The target is a lipocalin-like domain-containing protein from Bacteroidota.

Target sequence: MKKITTYIILLFFVFSCNDDDINNDQFLGTWSLINYQCCKFSPEIFSPERINYTFFPNFSLDVQITGELGNESLVPIQENGIYSYSLELNKITIDGREYDYSFEEDLLILMDNPEADGPIIIFTKN

Starting minibinder: SHLSKEEMKKIAIRITRPAIKIIQEIQKKYGPKLSQIKDPNAKKLVEILYGIFRFNRRILALR

The two are predicted to dock like this:
């Protein structure tokens, strides 16, 4: 009786330890893009809630831009709409473009080869 | 004082945040472009803050 119960508990723990899925929980909700830095161009700084990314559990992304971006803006998504995203370990692909991601407090930071003049994108959580 | 790469990256991000807020306030008054800042002291401040972004970029690129 006790041995059988012990084996069942151990099996249960083994299955639980094997569930190391990449989940999107930290991304869910609405994020404001507040800073875009790329290449040799001047950084772009946006007011909160001007450019909103909403990540949904189904791996869709709603992008809402209030007003017009200037013709010189280099932000990667320039039109309102529904896009897709996917996750790998420490990487997010948004609309076919891959970034390393990190979270710091209420900030989300995306980077694509910043050492080779690739972009850095900073979001704040709403 | 042997800061790890991760600690340096966190500090770089935390320093960037107030710089962004200062620029946001200046942009409310003048507009989003550096050329639109008519006050030379405010323009110089934004140029200095852009330099902070360039420096922090090197920290954030650490492997």
């Amino acid at each position: 009786m006790k041995k059988i119960t012990t084996y069942i508990i151990l099996l249960f723990f083994v299955f639980s330890c094997n569930d190391d899925d990449i989940n999107n929980d930290q991304f869910l909700g609405t994020w404001s893009l507040i800073n875009y830095q790329c290449c040799k161009f001047s950084p772009e700084i946006f007011s909160p809630e001007r450019i909103n990314y909403t990540f949904f559990p189904n791996f869709s992304l709603d992008v809402q831009i209030t007003g017009e971006l200037g013709n010189e803006s280099l932000v990667p998504i320039q039109e309102n709409g529904i896009y897709s995203y996917s996750l790998e370990l420490n990487k997010i692909t948004i609309d076919g473009r891959e970034y390393d991601y990190s979270f710091e407090e209420d900030l989300l930071i995306l980077m694509d080869n910043p050492e080779a003049d690739g972009p850095i994108i900073i979001f704040t959580k709403n | 004082s042997h800061l790890s790469k991760e600690e340096m990256k966190k500090i770089a991000i935390r320093i960037t945040r107030p710089a962004i807020k200062i620029i946001q306030e200046i942009q409310k008054k003048y507009g989003p472009k550096l050329s639109q800042i008519k006050d030379p002291n405010a323009k110089k401040l934004v140029e200095i803050l852009y330099g902070i972004f360039r420096f922090n970029r090197r920290i954030l690129a650490l492997r």

All structures and binding outcomes here come from computational prediction, and none has been measured in the laboratory.

The first trial makes T16→A + Q27→Y in the binder's first helix. T16 only grazes the target's I122, while Q27 rests against the target's I45 and hydrogen-bonds to its backbone. The variant is a much poorer predicted binder, and the starting design remains the current lead. No reliable bound arrangement emerges, so there are no new contacts to read. Tyrosine may fit badly where glutamine reaches the backbone, but the two mutations cannot be judged separately.

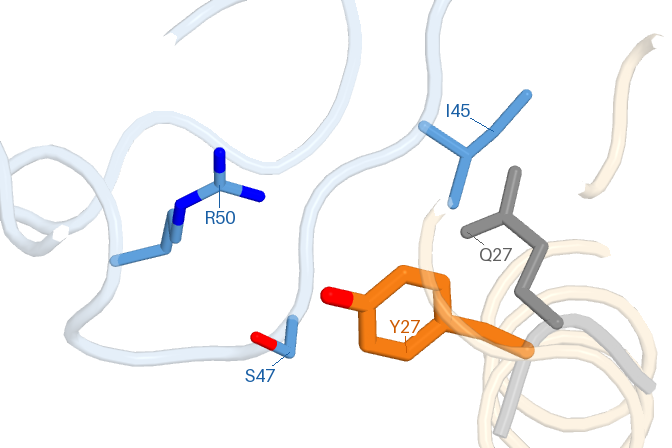
Q27→Y overlaid on the earlier design's pose near target I45, S47 and R50, with the old side chain gray, the new one orange and target residues blue. Dashes in these pictures mark polar contacts in a single prediction; the text counts only contacts that most of the models share.

Trial 2 combines I20→Y + K33→R. The binder's I20, in helix 1, lies against the target's I34 and N35, and K33, in the connecting loop, brushes the target's E72. The result is a much poorer predicted binder that cannot be placed on the target with confidence. Since lysine to arginine is a conservative exchange, crowding by the ring at position 20 is the likelier cause, though this is unproven.

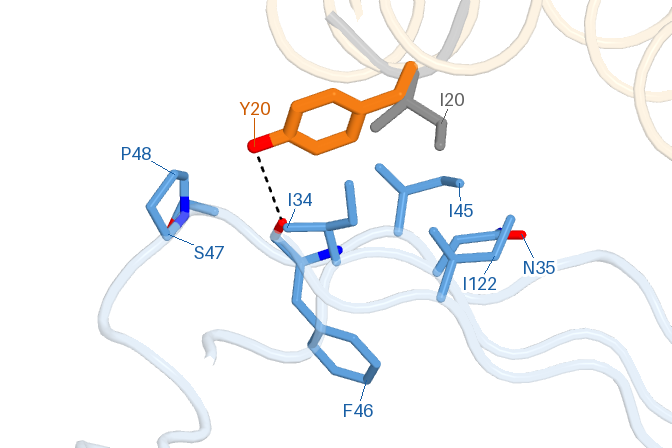
I20→Y among target residues including I34, N35, I45 and F46.

Trial 3 tests I23→Y alone, at a helix 1 position that leans on the target's I45. This too is a much poorer predicted binder, and the current lead stays. The model finds no trustworthy pose. A compact, nonpolar side chain probably fits against the target's isoleucine in a way that a long ring with a hydroxyl cannot.

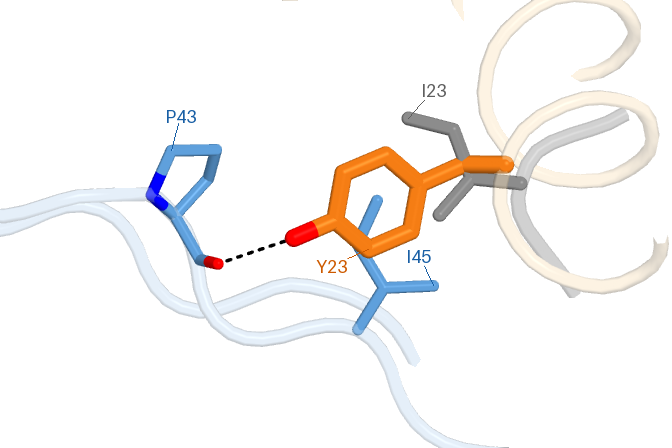
I23→Y beside target P43 and I45.

In trial 4, Q24→L replaces a helix 1 glutamine that hydrogen-bonds to the backbone of the target's F46. The mutation gives a poorer predicted binder and is dropped. Leucine does make contact with the target's I45, F46 and S47, but it cannot form the hydrogen bond, and the binder's I20 comes away from the target's N35. The added packing apparently does not repay the loss of a polar anchor.

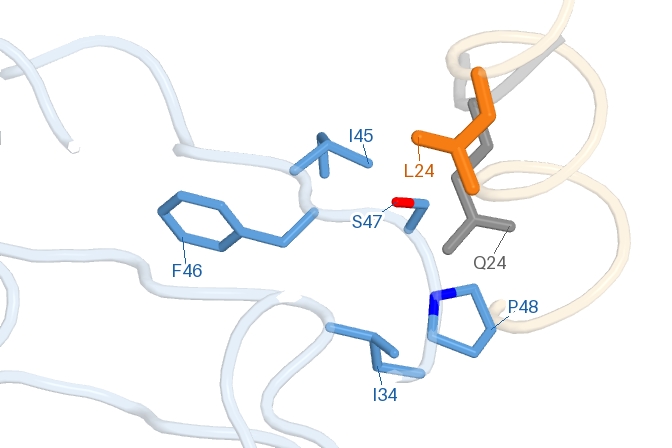
Q24→L with target I45, F46 and S47 among its neighbors.

Trial 5 pairs I23→T + L60→A. I23 is the binder residue resting on the target's I45, and L60, in helix 2, skims the target's M111 and I120. Together the mutations make a much poorer predicted binder, and neither is kept. Neither new residue holds a stable contact with the target. The binder's R57 picks up the target's Q37, while its A61 leaves the target's P114. Removing hydrophobic surface from both helices is a plausible cause, with the share of each unknown.

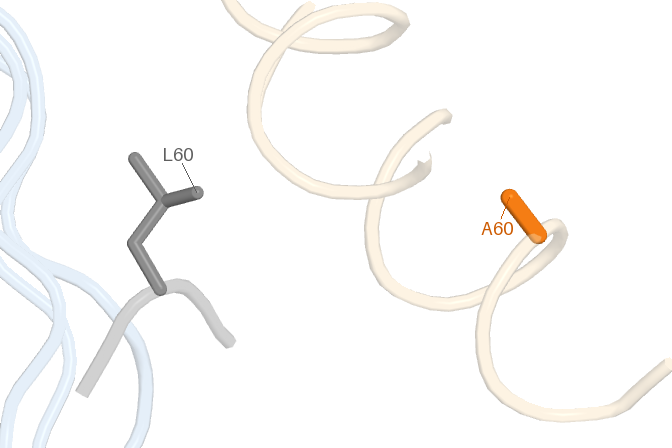
L60→A with the old binder overlaid on the new pose and no target residue near enough to draw.

Trial 6 is R17→Q, in helix 1. The arginine forms salt bridges with the target's E105 and D106, hydrogen-bonds to its T124 and lies along its L107. The variant is a comparable predicted binder, so the current lead is unchanged. Glutamine hydrogen-bonds to D106 and keeps the L107 contact. The salt bridges seem dispensable, perhaps because charge pairs in exposed loops gain little over contact with water.

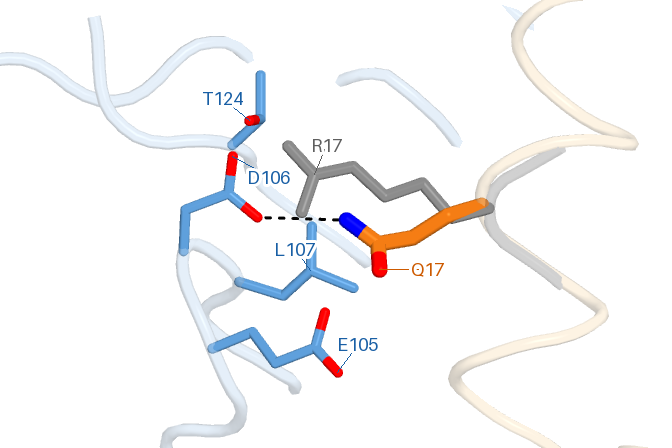
R17→Q near target E105, D106, L107 and T124.

Trial 7 makes F53→M in helix 2, where the phenylalanine sits against the target's Q37, P43 and I45. The variant is a better predicted binder and becomes the current lead. Methionine retains P43 and I45 but gives up Q37, so added contact does not explain the gain. A flexible, nonpolar chain may settle onto this patch more easily than a rigid ring.

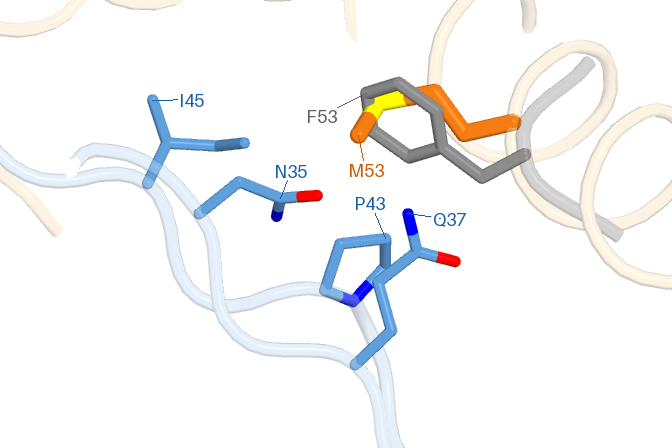
F53→M facing target N35, Q37, P43 and I45.

Trial 8 introduces Y30→H + R57→K. Y30, late in helix 1, has no lasting contact with the target. In the current lead, R57 of helix 2 hydrogen-bonds to the backbone of the target's Q37, D117 and G118 and lies against its I120. The pair yields a better predicted binder, and both mutations are carried forward. H30 stays clear of the target, while K57 keeps the G118 bond and packs against Q37, P114 and I120. Elsewhere, binder Y50 gains target I45, binder I20 loses it, and binder L60 loses target I120. A slimmer cation may suit this site, although H30 could also contribute.

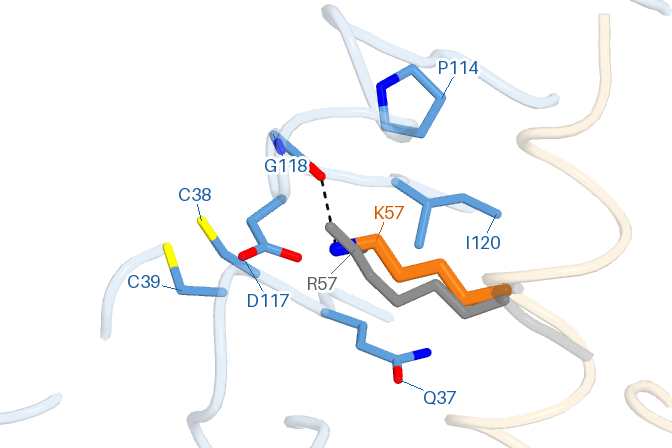
R57→K among target residues including Q37, P114, D117, G118 and I120.

Trial 9 changes helix 1 with K10→R + R17→Y. K10 now makes only glancing contact with the target's E104, and R17 still pairs with the target's E105 and D106 and touches L107. The variant is about as good a predicted binder as the current lead and is not adopted. R10 packs against E104, and Y17 against the target's I34 and L107. Binder R14 gains a salt bridge to E104, and binder L60 regains target I120. These gains could mask a loss, but as with glutamine, position 17 appears to manage without a charge.

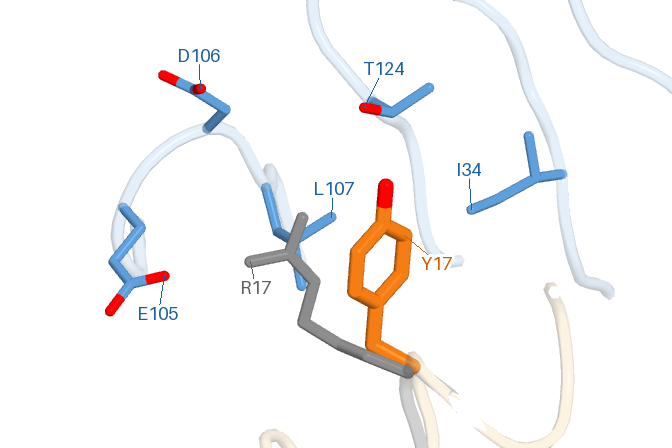
R17→Y near target I34, E105, D106, L107 and T124.

In trial 10, L60→M alters the helix 2 leucine that lightly touches the target's M111 and I120. This gives an essentially equivalent predicted binder, and leucine is retained. Methionine makes firmer contact with I120, and the binder's M53 reaches the target's Q37. Either nonpolar side chain seems adequate here.

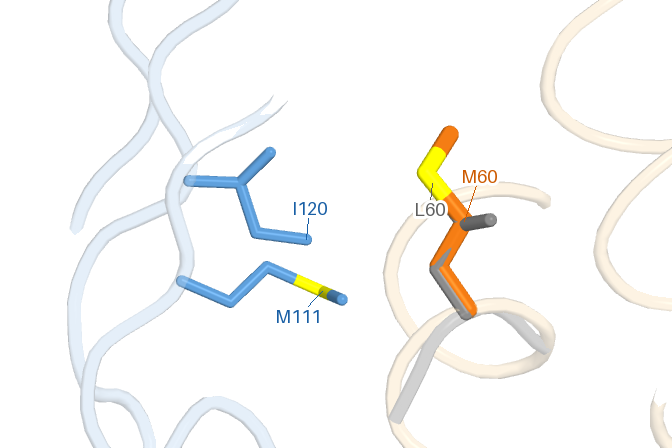
L60→M beside target M111 and I120.

Trial 11 combines P18→I + S35→E, in the binder's first helix and connecting loop respectively. Neither original residue has a persistent target contact. The variant is a better predicted binder and takes over as the current lead. The new residues also stay off the target, yet binder K10, I20 and M53 now pack against target E104, I45 and Q37, respectively. The effect is presumably indirect. Proline interrupts a helix's backbone hydrogen bonding, so replacing it may steady helix 1, but E35 cannot be ruled out as the cause.

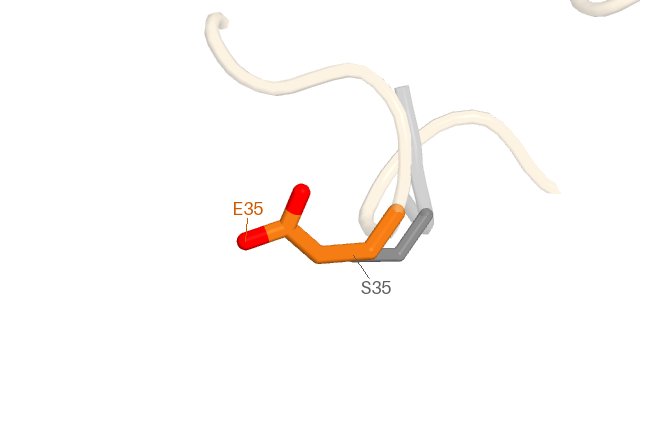
S35→E, with no target residue close enough to be shown.

Trial 12 makes I13→V + M53→Q. I13, in helix 1, contacts the target's E104 and I109, and M53 covers the target's Q37, P43 and I45. The outcome is a much poorer predicted binder, and both mutations are discarded. The shorter valine reaches E104 but not I109, and glutamine trades the methionine's packing for a hydrogen bond to the target's N35. Binder K10 and A61 also lose target E104 and E115, respectively. Lost hydrophobic contact probably explains the decline, though either site could dominate.

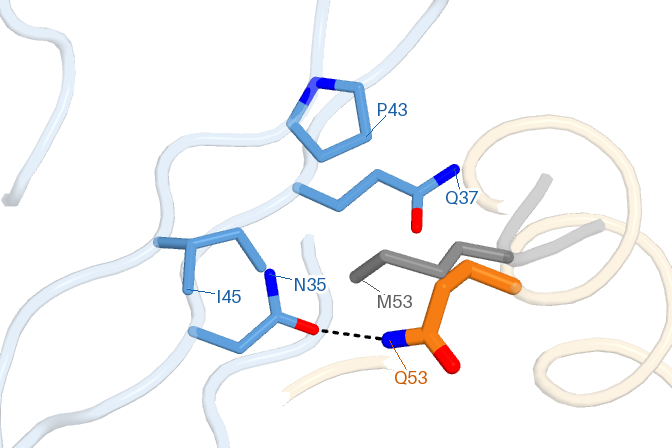
M53→Q near target N35, Q37, P43 and I45.

Trial 13 is Y50→S alone, removing a helix 2 ring that spans the target's S42, P43 and I45. The serine variant is a poorer predicted binder, so tyrosine stays. Serine touches only P43, and the binder's K10 slips off the target's E104. Both side chains carry a hydroxyl, which suggests that the ring's broad surface is what matters.

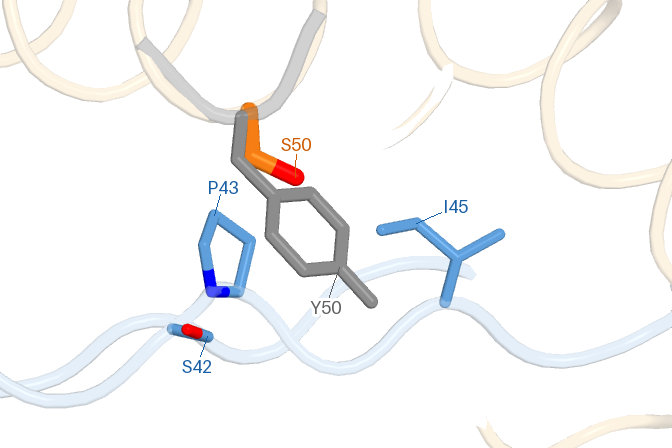
Y50→S beside target S42, P43 and I45.

Trial 14 pairs Q27→R + K57→Q. The binder's Q27 hydrogen-bonds to the backbone of target I45, while K57 bonds to the backbone of target G118 and rests on I120. The combination is a much poorer predicted binder and is set aside. R27 preserves the I45 bond. Q57 loses G118, instead bonding to the target's N35 and packing against Q37 and I120. Binder R58 gains a salt bridge with target D117, but binder E6 comes close to the like-charged target E104, and binder I20, M53 and A61 lose target I34, Q37 and E115, respectively. Such scattered changes suggest that the whole binder shifts, which either mutation could cause.

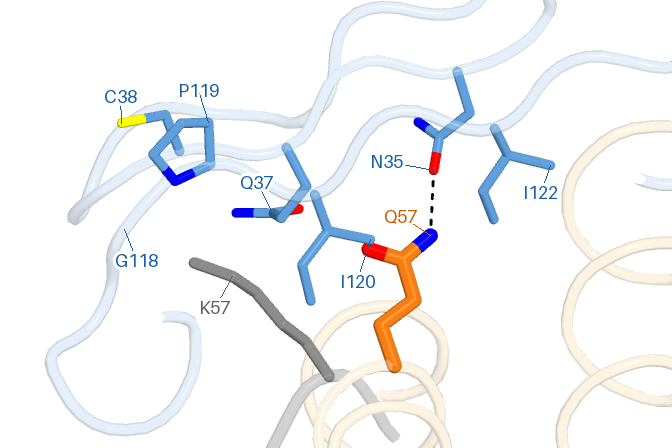
K57→Q among target residues including N35, Q37, G118 and I120.

Trial 15 tries P32→Q + K57→E. P32, in the binder's loop, makes no regular target contact, and K57 holds the target's G118 and I120. This is a poorer predicted binder than the current lead, which stands. Q32 hydrogen-bonds to the target's R50, and E57 packs against the target's Q37 and I120 without the G118 bond. Binder R58 again pairs with target D117, but the salt bridge from binder K33 to target E72 disappears, as does the packing of binder K10 on target E104 and of binder M53 on target Q37. Glutamate cannot donate a hydrogen bond to a backbone carbonyl, a likely handicap here, although removing the proline may also disturb the loop.

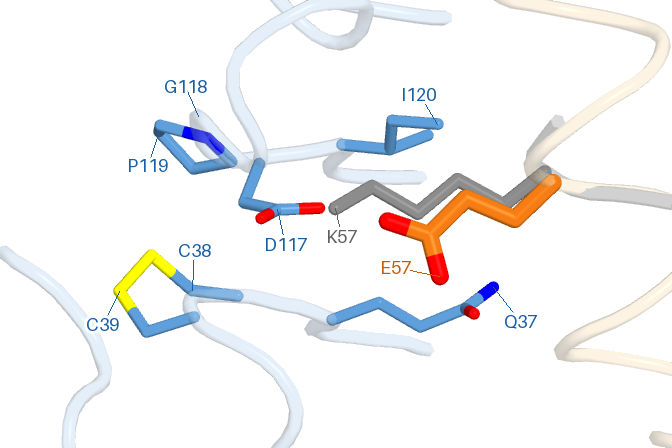
K57→E near target Q37, D117, G118 and I120.

Trial 16 makes Q24→V + R63→N. The binder's Q24 touches target I45 and hydrogen-bonds to the backbone of F46, and R63, at the binder's C-terminus, forms a salt bridge with target E115. The variant is a poorer predicted binder, and neither mutation is kept. Valine contacts only the target's S47, and asparagine has no steady partner. Losing the F46 bond fits the earlier leucine result, but the missing salt bridge may matter as well.

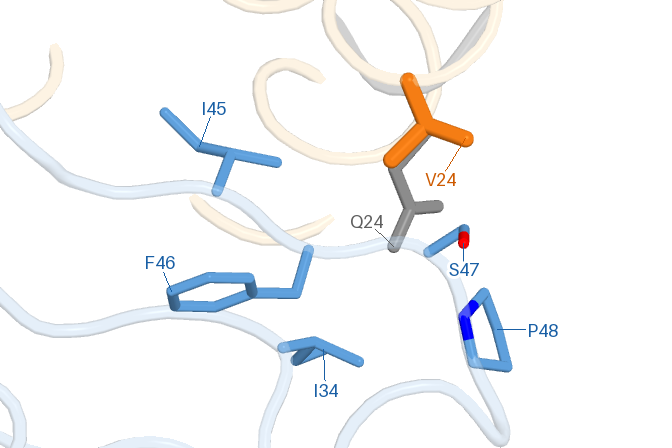
Q24→V near target I45, F46, S47 and P48.

The best design overall comes from trial 11 and carries P18→I + Y30→H + S35→E + F53→M + R57→K. It is a much better predicted binder than the starting design, and its interface is modelled with confidence.

Final sequence: SHLSKEEMKKIAIRITRIAIKIIQEIQKKHGPKLEQIKDPNAKKLVEILYGIMRFNKRILALR

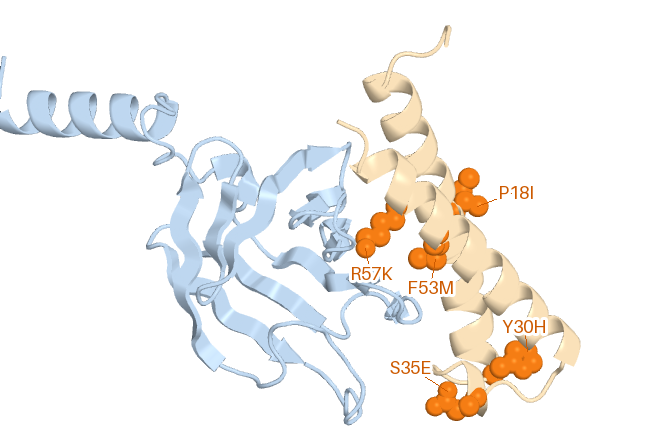
The final complex, with the target pale blue, the binder pale orange and side chains that differ from the start as orange spheres.

The predictions favor a binder that covers the target's hydrophobic patch around P43 and I45 with both helices. On the binder, that means isoleucine at 23, a broad ring such as tyrosine at 50, and methionine in preference to phenylalanine at 53. Binder I20 extends this surface to target I34, and binder I13 covers target I109, though both were changed only alongside other mutations.

They also favor hydrogen bonds to the target's backbone, from glutamines at binder positions 24 and 27 to F46 and I45, and from a long cation at 57, lysine in the best design, to G118. Salt bridges appear less decisive. Position 17 tolerates uncharged residues that still reach target L107, while the links from binder K33 and R63 to target E72 and E115 are not tested alone. Position 60 accepts leucine or methionine, and a proline-free helix 1 may help indirectly.

The clearest things to avoid, by these predictions, are tyrosine at 23, a nonpolar residue at 24 and a small one at 50. On the weaker evidence of paired mutations, they also disfavor tyrosine at 20 or 27, arginine at 27, valine at 13, polar replacements at 23 or 53, and loss of the positive charge at 57.